# Design review: a minibinder for 6-carboxy-5,6,7,8-tetrahydropterin synthase

The target is 6-carboxy-5,6,7,8-tetrahydropterin synthase from Legionellaceae.

Target sequence: MHHLMLRKNFIAQHFLIGKDFGAENLRHSHHYSFELEIENTKLDPFNFLIDIVEVRTHIDQLISYFQDKILNELPEFKNQNPSLELFSKILWQKFNNHIELPVDSQITVRLWEDDIAQASYRENKCA

Starting binder: SFQLSSEDRAFILARRFARYQAIYGGDPEFERMKALFERIVREGRPPTDEEYEEFRAYFRELLNQ

Here is the predicted structure of the unmutated complex.
């Protein structure tokens, strides 16, 4: 199984709602590290899993949608706390919906917050 | 909500045709789709949403082979 990972750092802001979270109820910034991993058993005739310039183009555009935003103001987070877990799932869904991958490719999103915590999301076919 | 910019769409399509030329060069459907893309480039414009979705459908078929 071949594994390829691309990484991009960005900053975004959020605040927590629903109860008293102290200072986190106020708008604050986090540094995020976005990691996208693609897995496949096959390579193309030039021994590439995929064109990484194409993947990077999709990643750059995806991250520009979130970068420097207040996440709570985006429709994806309407009435929801922008948790690391939910954010990683949303990033996965948007990436998967906008790229065509070689057959049998699997993708995983890993999202780091402030180099301390990481959440990841993938979808598997169920038997 | 999120969509690629028209500039990024054109960039990605150009890379796909270059990549698949070595594999599918001379195939009638590949050459037809490539000619369509080359015409759009000669017209100095990005592909329309409809044109982009046609290219996506074509490459989706190739990737499922």
């Amino acid at each position: 199984m071949h594994h390829l990972m691309l990484r991009k750092n960005f900053i975004a802001q959020h605040f927590l709602i629903g109860k008293d979270f102290g200072a986190e109820n106020l708008r604050h910034s986090h540094h995020y590290s976005f990691e996208l991993e693609i897995e496949n058993t096959k390579l193309d005739p030039f021994n590439f899993l995929i064109d990484i310039v194409e993947v990077r183009t999709h990643i750059d555009q995806l991250i520009s949608y979130f970068q420097d935003k207040i996440l709570n103001e985006l429709p994806e987070f309407k009435n929801q706390n922008p948790s690391l877990e939910l954010f990683s799932k949303i990033l996965w869904q948007k990436f998967n919906n906008h790229i065509e991958l070689p057959v049998d490719s699997q993708i995983t999103v890993r999202l780091w917050e402030d180099d301390i915590a990481q959440a990841s999301y993938r979808e598997n076919k169920c038997a | 909500s999120f969509q690629l910019s028209s500039e990024d769409r054109a960039f990605i399509l150009a890379r796909r045709f270059a990549r698949y030329q070595a594999i599918y060069g001379g195939d009638p459907e590949f050459e037809r789709m490539k000619a369509l893309f080359e015409r759009i480039v000669r017209e100095g414009r990005p592909p329309t949403d409809e044109e982009y979705e046609e290219f996506r459908a074509y490459f989706r078929e190739l990737l499922n082979q």

All structures and binding effects described here are computed predictions, not experimental findings.

## Helix 1 and the N-terminal loop

The first variant, R16->T, replaces an arginine in binder helix 1 that forms salt bridges with target E54 and E100. With it in place, the binder is predicted to bind worse. The model finds no reliable placement, plausibly because threonine lacks the reach and charge to engage this acidic patch. The starting binder remains the parent sequence, the best design so far.

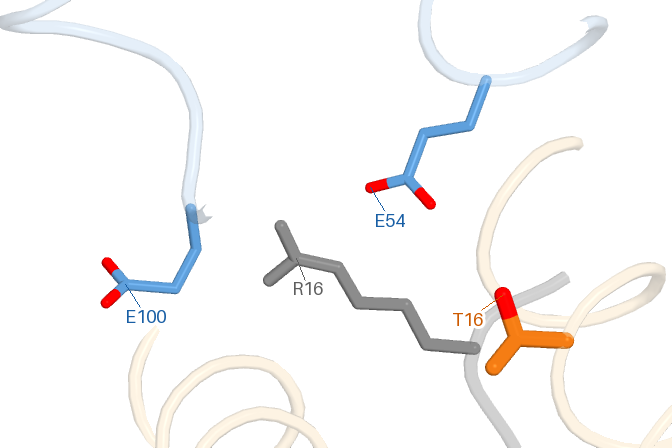
R16->T beside target E54 and E100, with the old side chain gray, the new one orange and target residues blue. Only one of the repeated predictions is pictured each time, with dashes for its possible hydrogen bonds; some don't hold up in repeat predictions, and the text doesn't count them.

F2->R changes a residue in the binder's N-terminal loop that rests against target Q61, L62 and H98. The predicted verdict is weaker binding. The binder's position becomes uncertain, which suggests that a flexible, charged side chain cannot stand in for the ring. F2 stays.

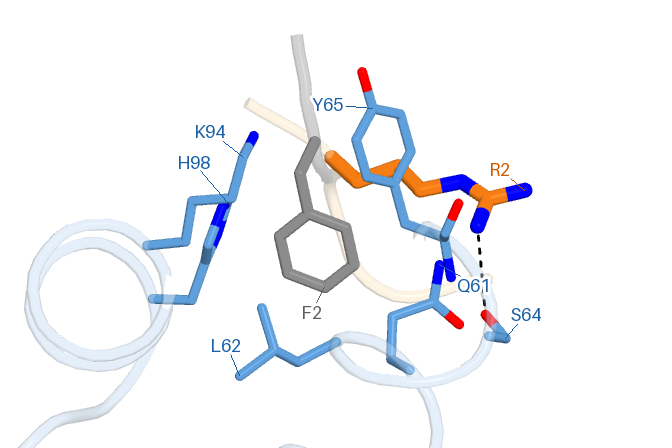
F2->R among target Q61, L62, Y65, K94 and H98.

A22->P alters a helix 1 residue that only grazes target F46. In sum, the prediction is a neutral change. Proline sits more closely against F46, but its tendency to strain helices may cancel any benefit, and it is not carried forward.

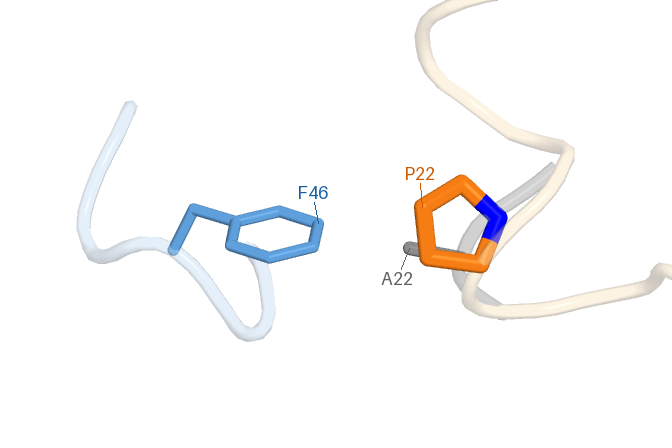
A22->P next to target F46.

## Helix 3 and the target's E100–V103 loop

L63->W enlarges a residue in binder helix 3 that lies against target E100, L101 and P102 and shares a backbone hydrogen bond with V103. Upon this substitution, the complex is expected to form about as readily. Tryptophan covers the same three residues but loses the hydrogen bond, so extra bulk seems to bring no net gain. L63 stays.

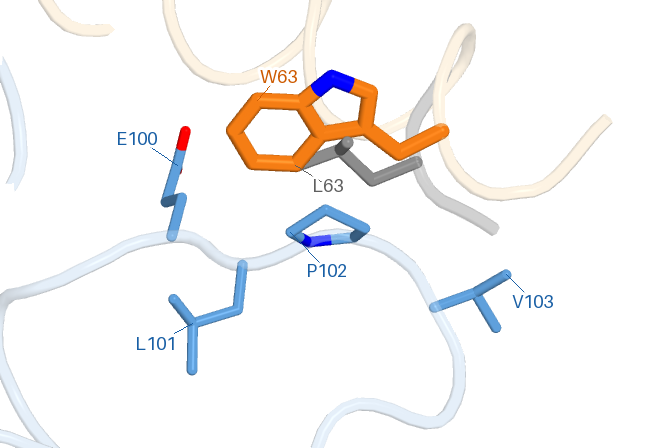
L63->W beside target E100, L101, P102 and V103.

## Along the target helix around H58

L4->Y changes a binder loop residue that touches target H58 and Q61. Introducing it raises predicted affinity, and this variant becomes the parent sequence. Tyrosine keeps both contacts, hydrogen-bonds to H58 and reaches target H98. Its long, polar-tipped ring probably suits these histidines well enough to outweigh two losses: binder F2's backbone hydrogen bond to H98 and binder R16's salt bridge to target E100.

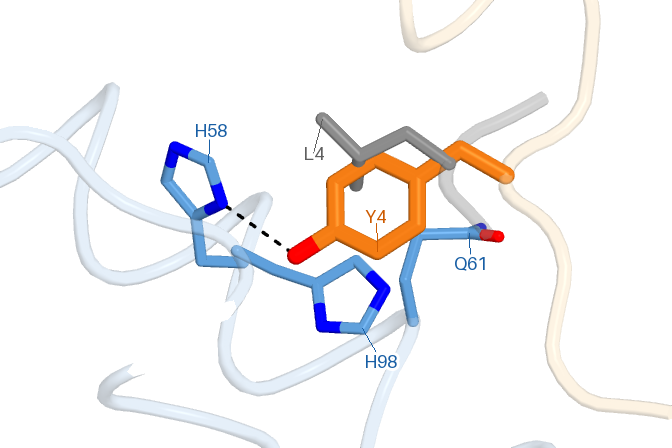
L4->Y among target H58, Q61 and H98.

F11->R replaces a helix 1 ring that now covers target V53 and T57. With arginine there, the modelled binder binds worse. It only brushes target T57 and Q61, and although binder R16 regains its E100 salt bridge, the lost nonpolar packing likely matters more. F11 is retained.

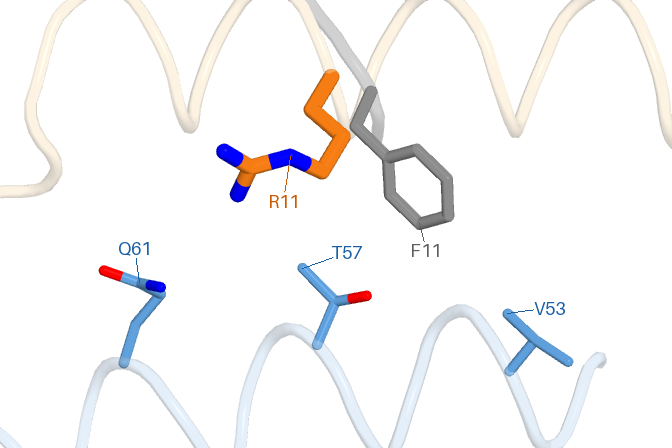
F11->R near target V53, T57 and Q61.

## The contact faces of helices 1 and 3

R19->L/L63->I changes both binder helices. R19 pairs with target D44 and touches I50, while L63 meets target E100, L101 and the V103 backbone. The computed verdict is much weaker binding, and both substitutions are dropped. No dependable complex emerges. Losing the salt bridge or placing a β-branched residue in a helix could each hurt, but this variant cannot separate them.

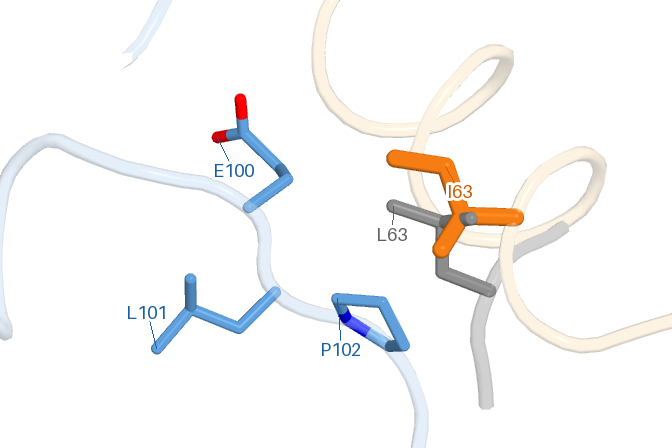
L63->I beside target E100, L101 and P102.

I12->A/R16->K alters two helix 1 residues. I12 nestles against target E54, T57 and H58, while R16 pairs with E54 and hydrogen-bonds to the target's E100 backbone. The prediction amounts to a setback, so the parent sequence stands. Lysine preserves both polar links, whereas alanine hardly reaches E54 and H58. Lost packing at position 12 is a reasonable suspect, though neither substitution is tested alone.

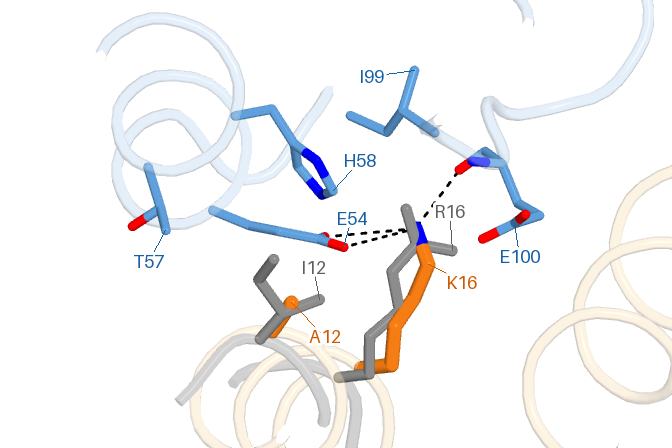
I12->A/R16->K with target E54, T57, H58, I99 and E100.

## Contacts near the binder's two ends

Y4->T removes the binder ring that touches target H58, Q61 and H98. Upon this change, the complex is predicted to form far less readily. The model cannot place the binder with confidence, probably because threonine is too short to span these residues despite its hydroxyl. Y4 stays.

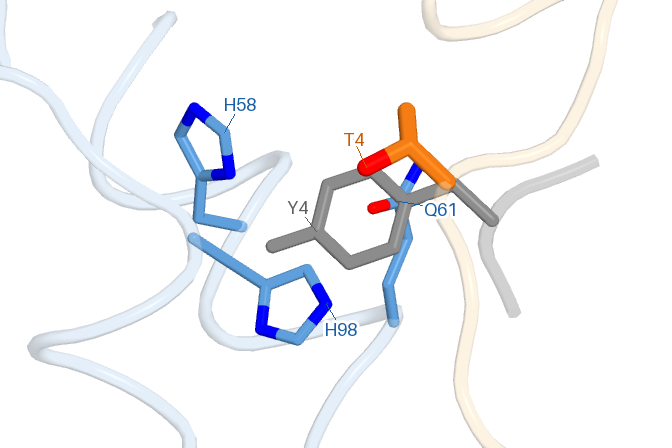
Y4->T with target H58, Q61 and H98.

L63->M replaces the binder leucine lying against target E100 and L101. Introducing methionine sharply lowers predicted affinity, and it is not kept. No reliable binding arrangement is found. Since the larger tryptophan is tolerated in the starting binder, size and contacts offer no clear explanation.

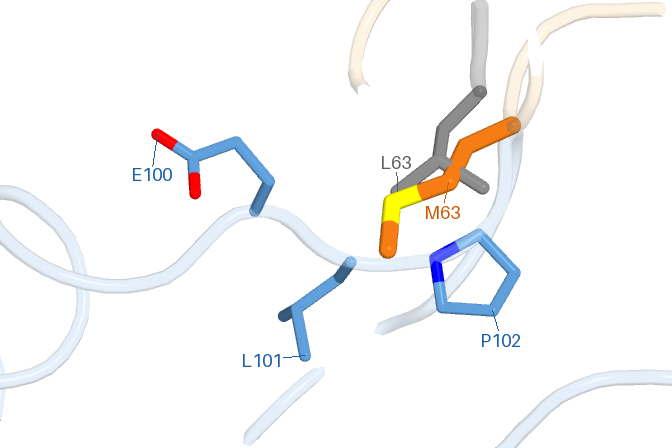
L63->M near target E100, L101 and P102.

F2->E puts an acid where the binder's ring now meets target Q61, L62, Y65, K94 and H98. With it in place, the binder is expected to bind worse, so F2 remains. Glutamate holds no lasting contact. As both charges fare poorly here, the site appears to prefer a hydrophobic ring.

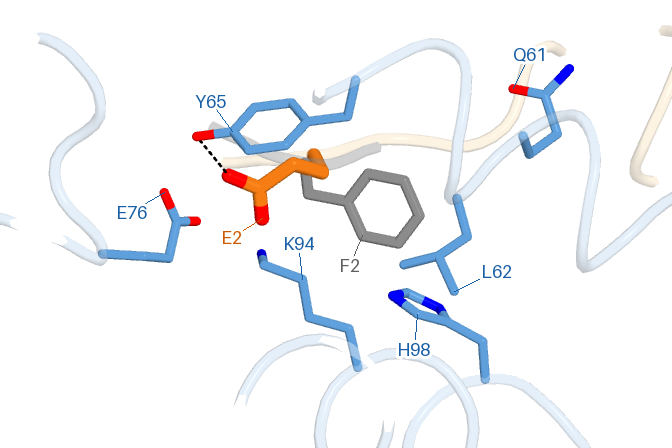
F2->E among target Q61, L62, Y65, K94 and H98.

## Outside the contact surface

P47->I/E53->R changes a binder loop residue and a helix 3 residue, neither in sustained contact with the target. The predicted verdict is improved binding, and both join the parent sequence. The new residues make no lasting contact either, so contacts do not explain the gain. An effect on the binder's fold or net charge is possible, and neither substitution can be credited alone.

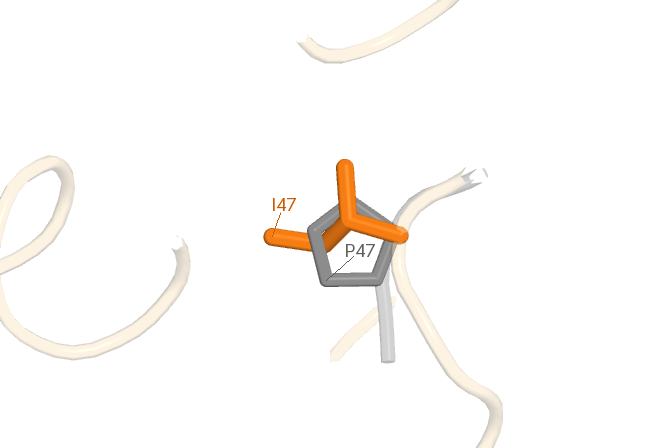
P47->I, with no target residue close enough to be drawn.

## Facing target E54 to Q61

D8->A trims a helix 1 aspartate that touches and hydrogen-bonds to target Q61. Overall, the model predicts an improvement, and A8 enters the parent sequence. Alanine still touches Q61, which now hydrogen-bonds to the backbone of binder S5, and binder F2 picks up contact with target K94. A small, helix-favoring residue may let the neighboring loop settle better.

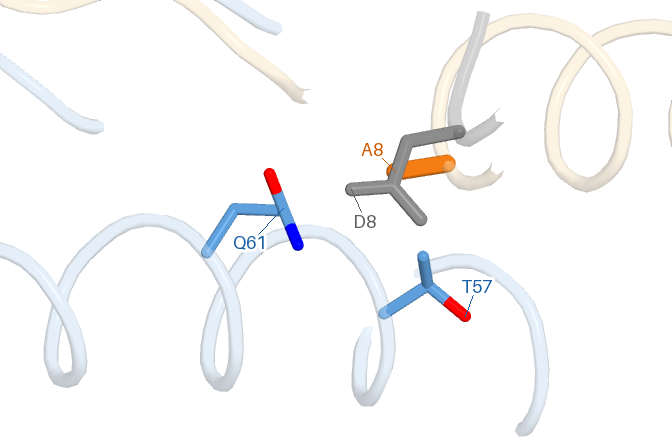
D8->A beside target T57 and Q61.

Y4->H puts a smaller ring in place of the binder tyrosine spanning target H58, Q61 and H98. Upon this swap, the modelled complex forms less readily, and Y4 is kept. Histidine retains the H58 hydrogen bond and touches Q61 and H98, but no longer packs against H58. The hydrogen bond alone seems insufficient.

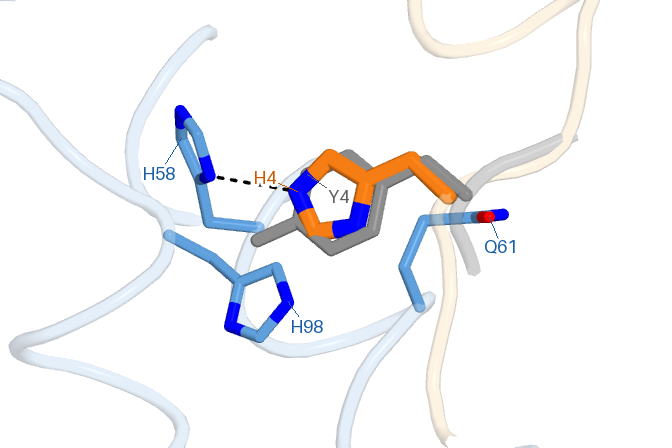
Y4->H among target H58, Q61 and H98.

I12->L swaps isomers at the helix 1 position resting on target E54, T57 and H58. Introducing leucine lowers computed affinity, so I12 stays. The same three residues are touched, leaving the loss unexplained by contacts, though isoleucine's branching may fit more snugly.

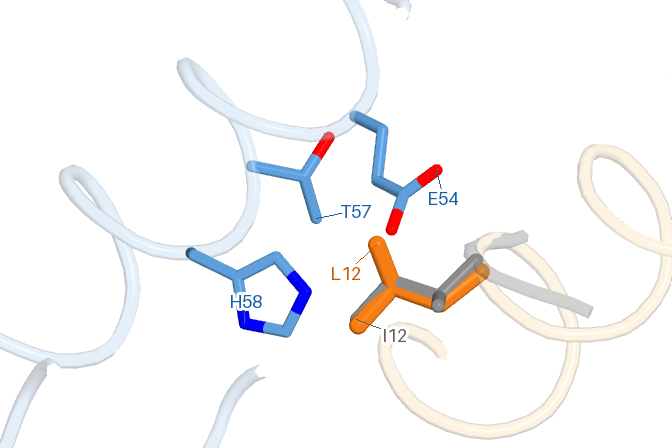
I12->L against target E54, T57 and H58.

Y4->T returns, now in a parent sequence carrying A8, I47 and R53, where tyrosine still meets target H58, Q61 and H98. With threonine in place, the binder is predicted to bind worse. It touches only Q61, and a new hydrogen bond from binder S5 to Q61 apparently cannot make up for losing both histidines. Y4 remains.

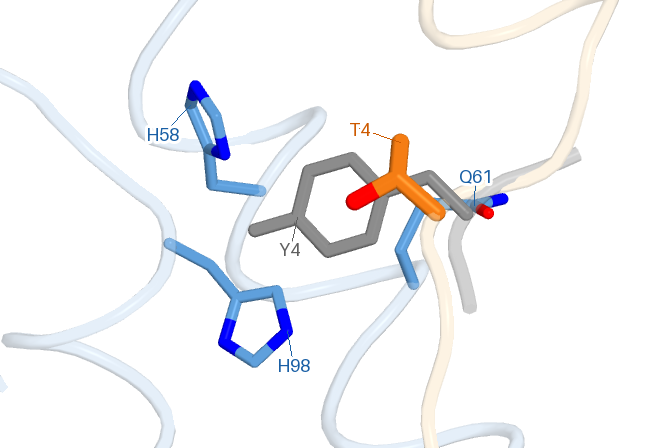
Y4->T beside target H58, Q61 and H98.

## The end of helix 3

L63->V shortens the binder residue that meets target E100, L101, P102 and the V103 backbone. The predicted result is a neutral change, and the parent sequence stands. Valine touches only L101, while binder R16 gains packing against E100, which may compensate.

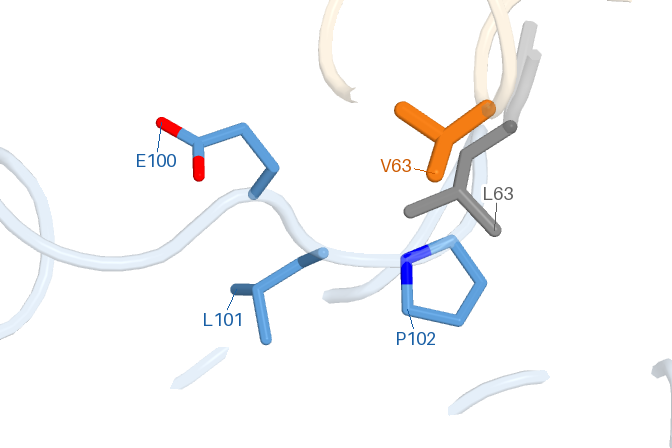
L63->V near target E100, L101 and P102.

## The whole interface

The best design carries L4->Y/D8->A/P47->I/E53->R and is predicted to bind far better than the starting binder, with a confidently modelled interface.

Final binder: SFQYSSEARAFILARRFARYQAIYGGDPEFERMKALFERIVREGRPITDEEYREFRAYFRELLNQ

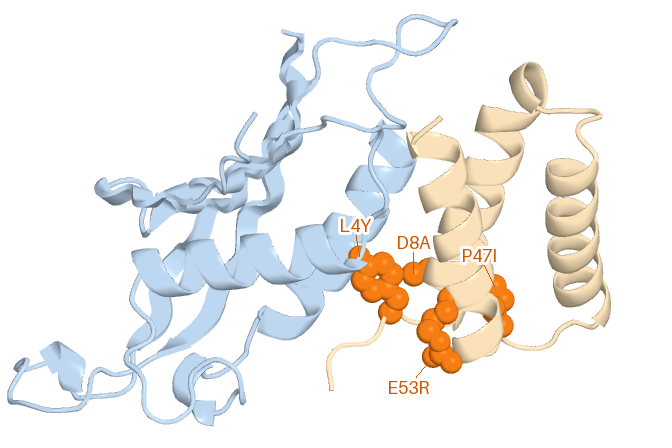
The final complex, with the target pale blue, the binder pale orange and side chains that differ from the start as orange spheres.

The predictions favor aromatic residues in the binder's N-terminal loop: F2 against target L62, Y65 and H98, and Y4 both packing against and hydrogen-bonding to target H58. In helix 1, they favor a small A8 beside target Q61, with nonpolar F11 and I12 covering the target helix from V53 to H58. Binder I47 and R53 are favored as a pair, for unknown reasons.

The target's acidic residues are met by long, positive side chains. Binder R15, R16, R19 and R56 pair with target D51, E54, D44 and E100 respectively, although only R16 is tested alone. Binder position 63 is best left as leucine, since tryptophan and valine bring no predicted gain and methionine brings a large loss.

The predictions argue against charge at binder positions 2 and 11, smaller residues at 4, leucine at 12 and threonine at 16, as well as the pairs I12->A/R16->K and R19->L/L63->I.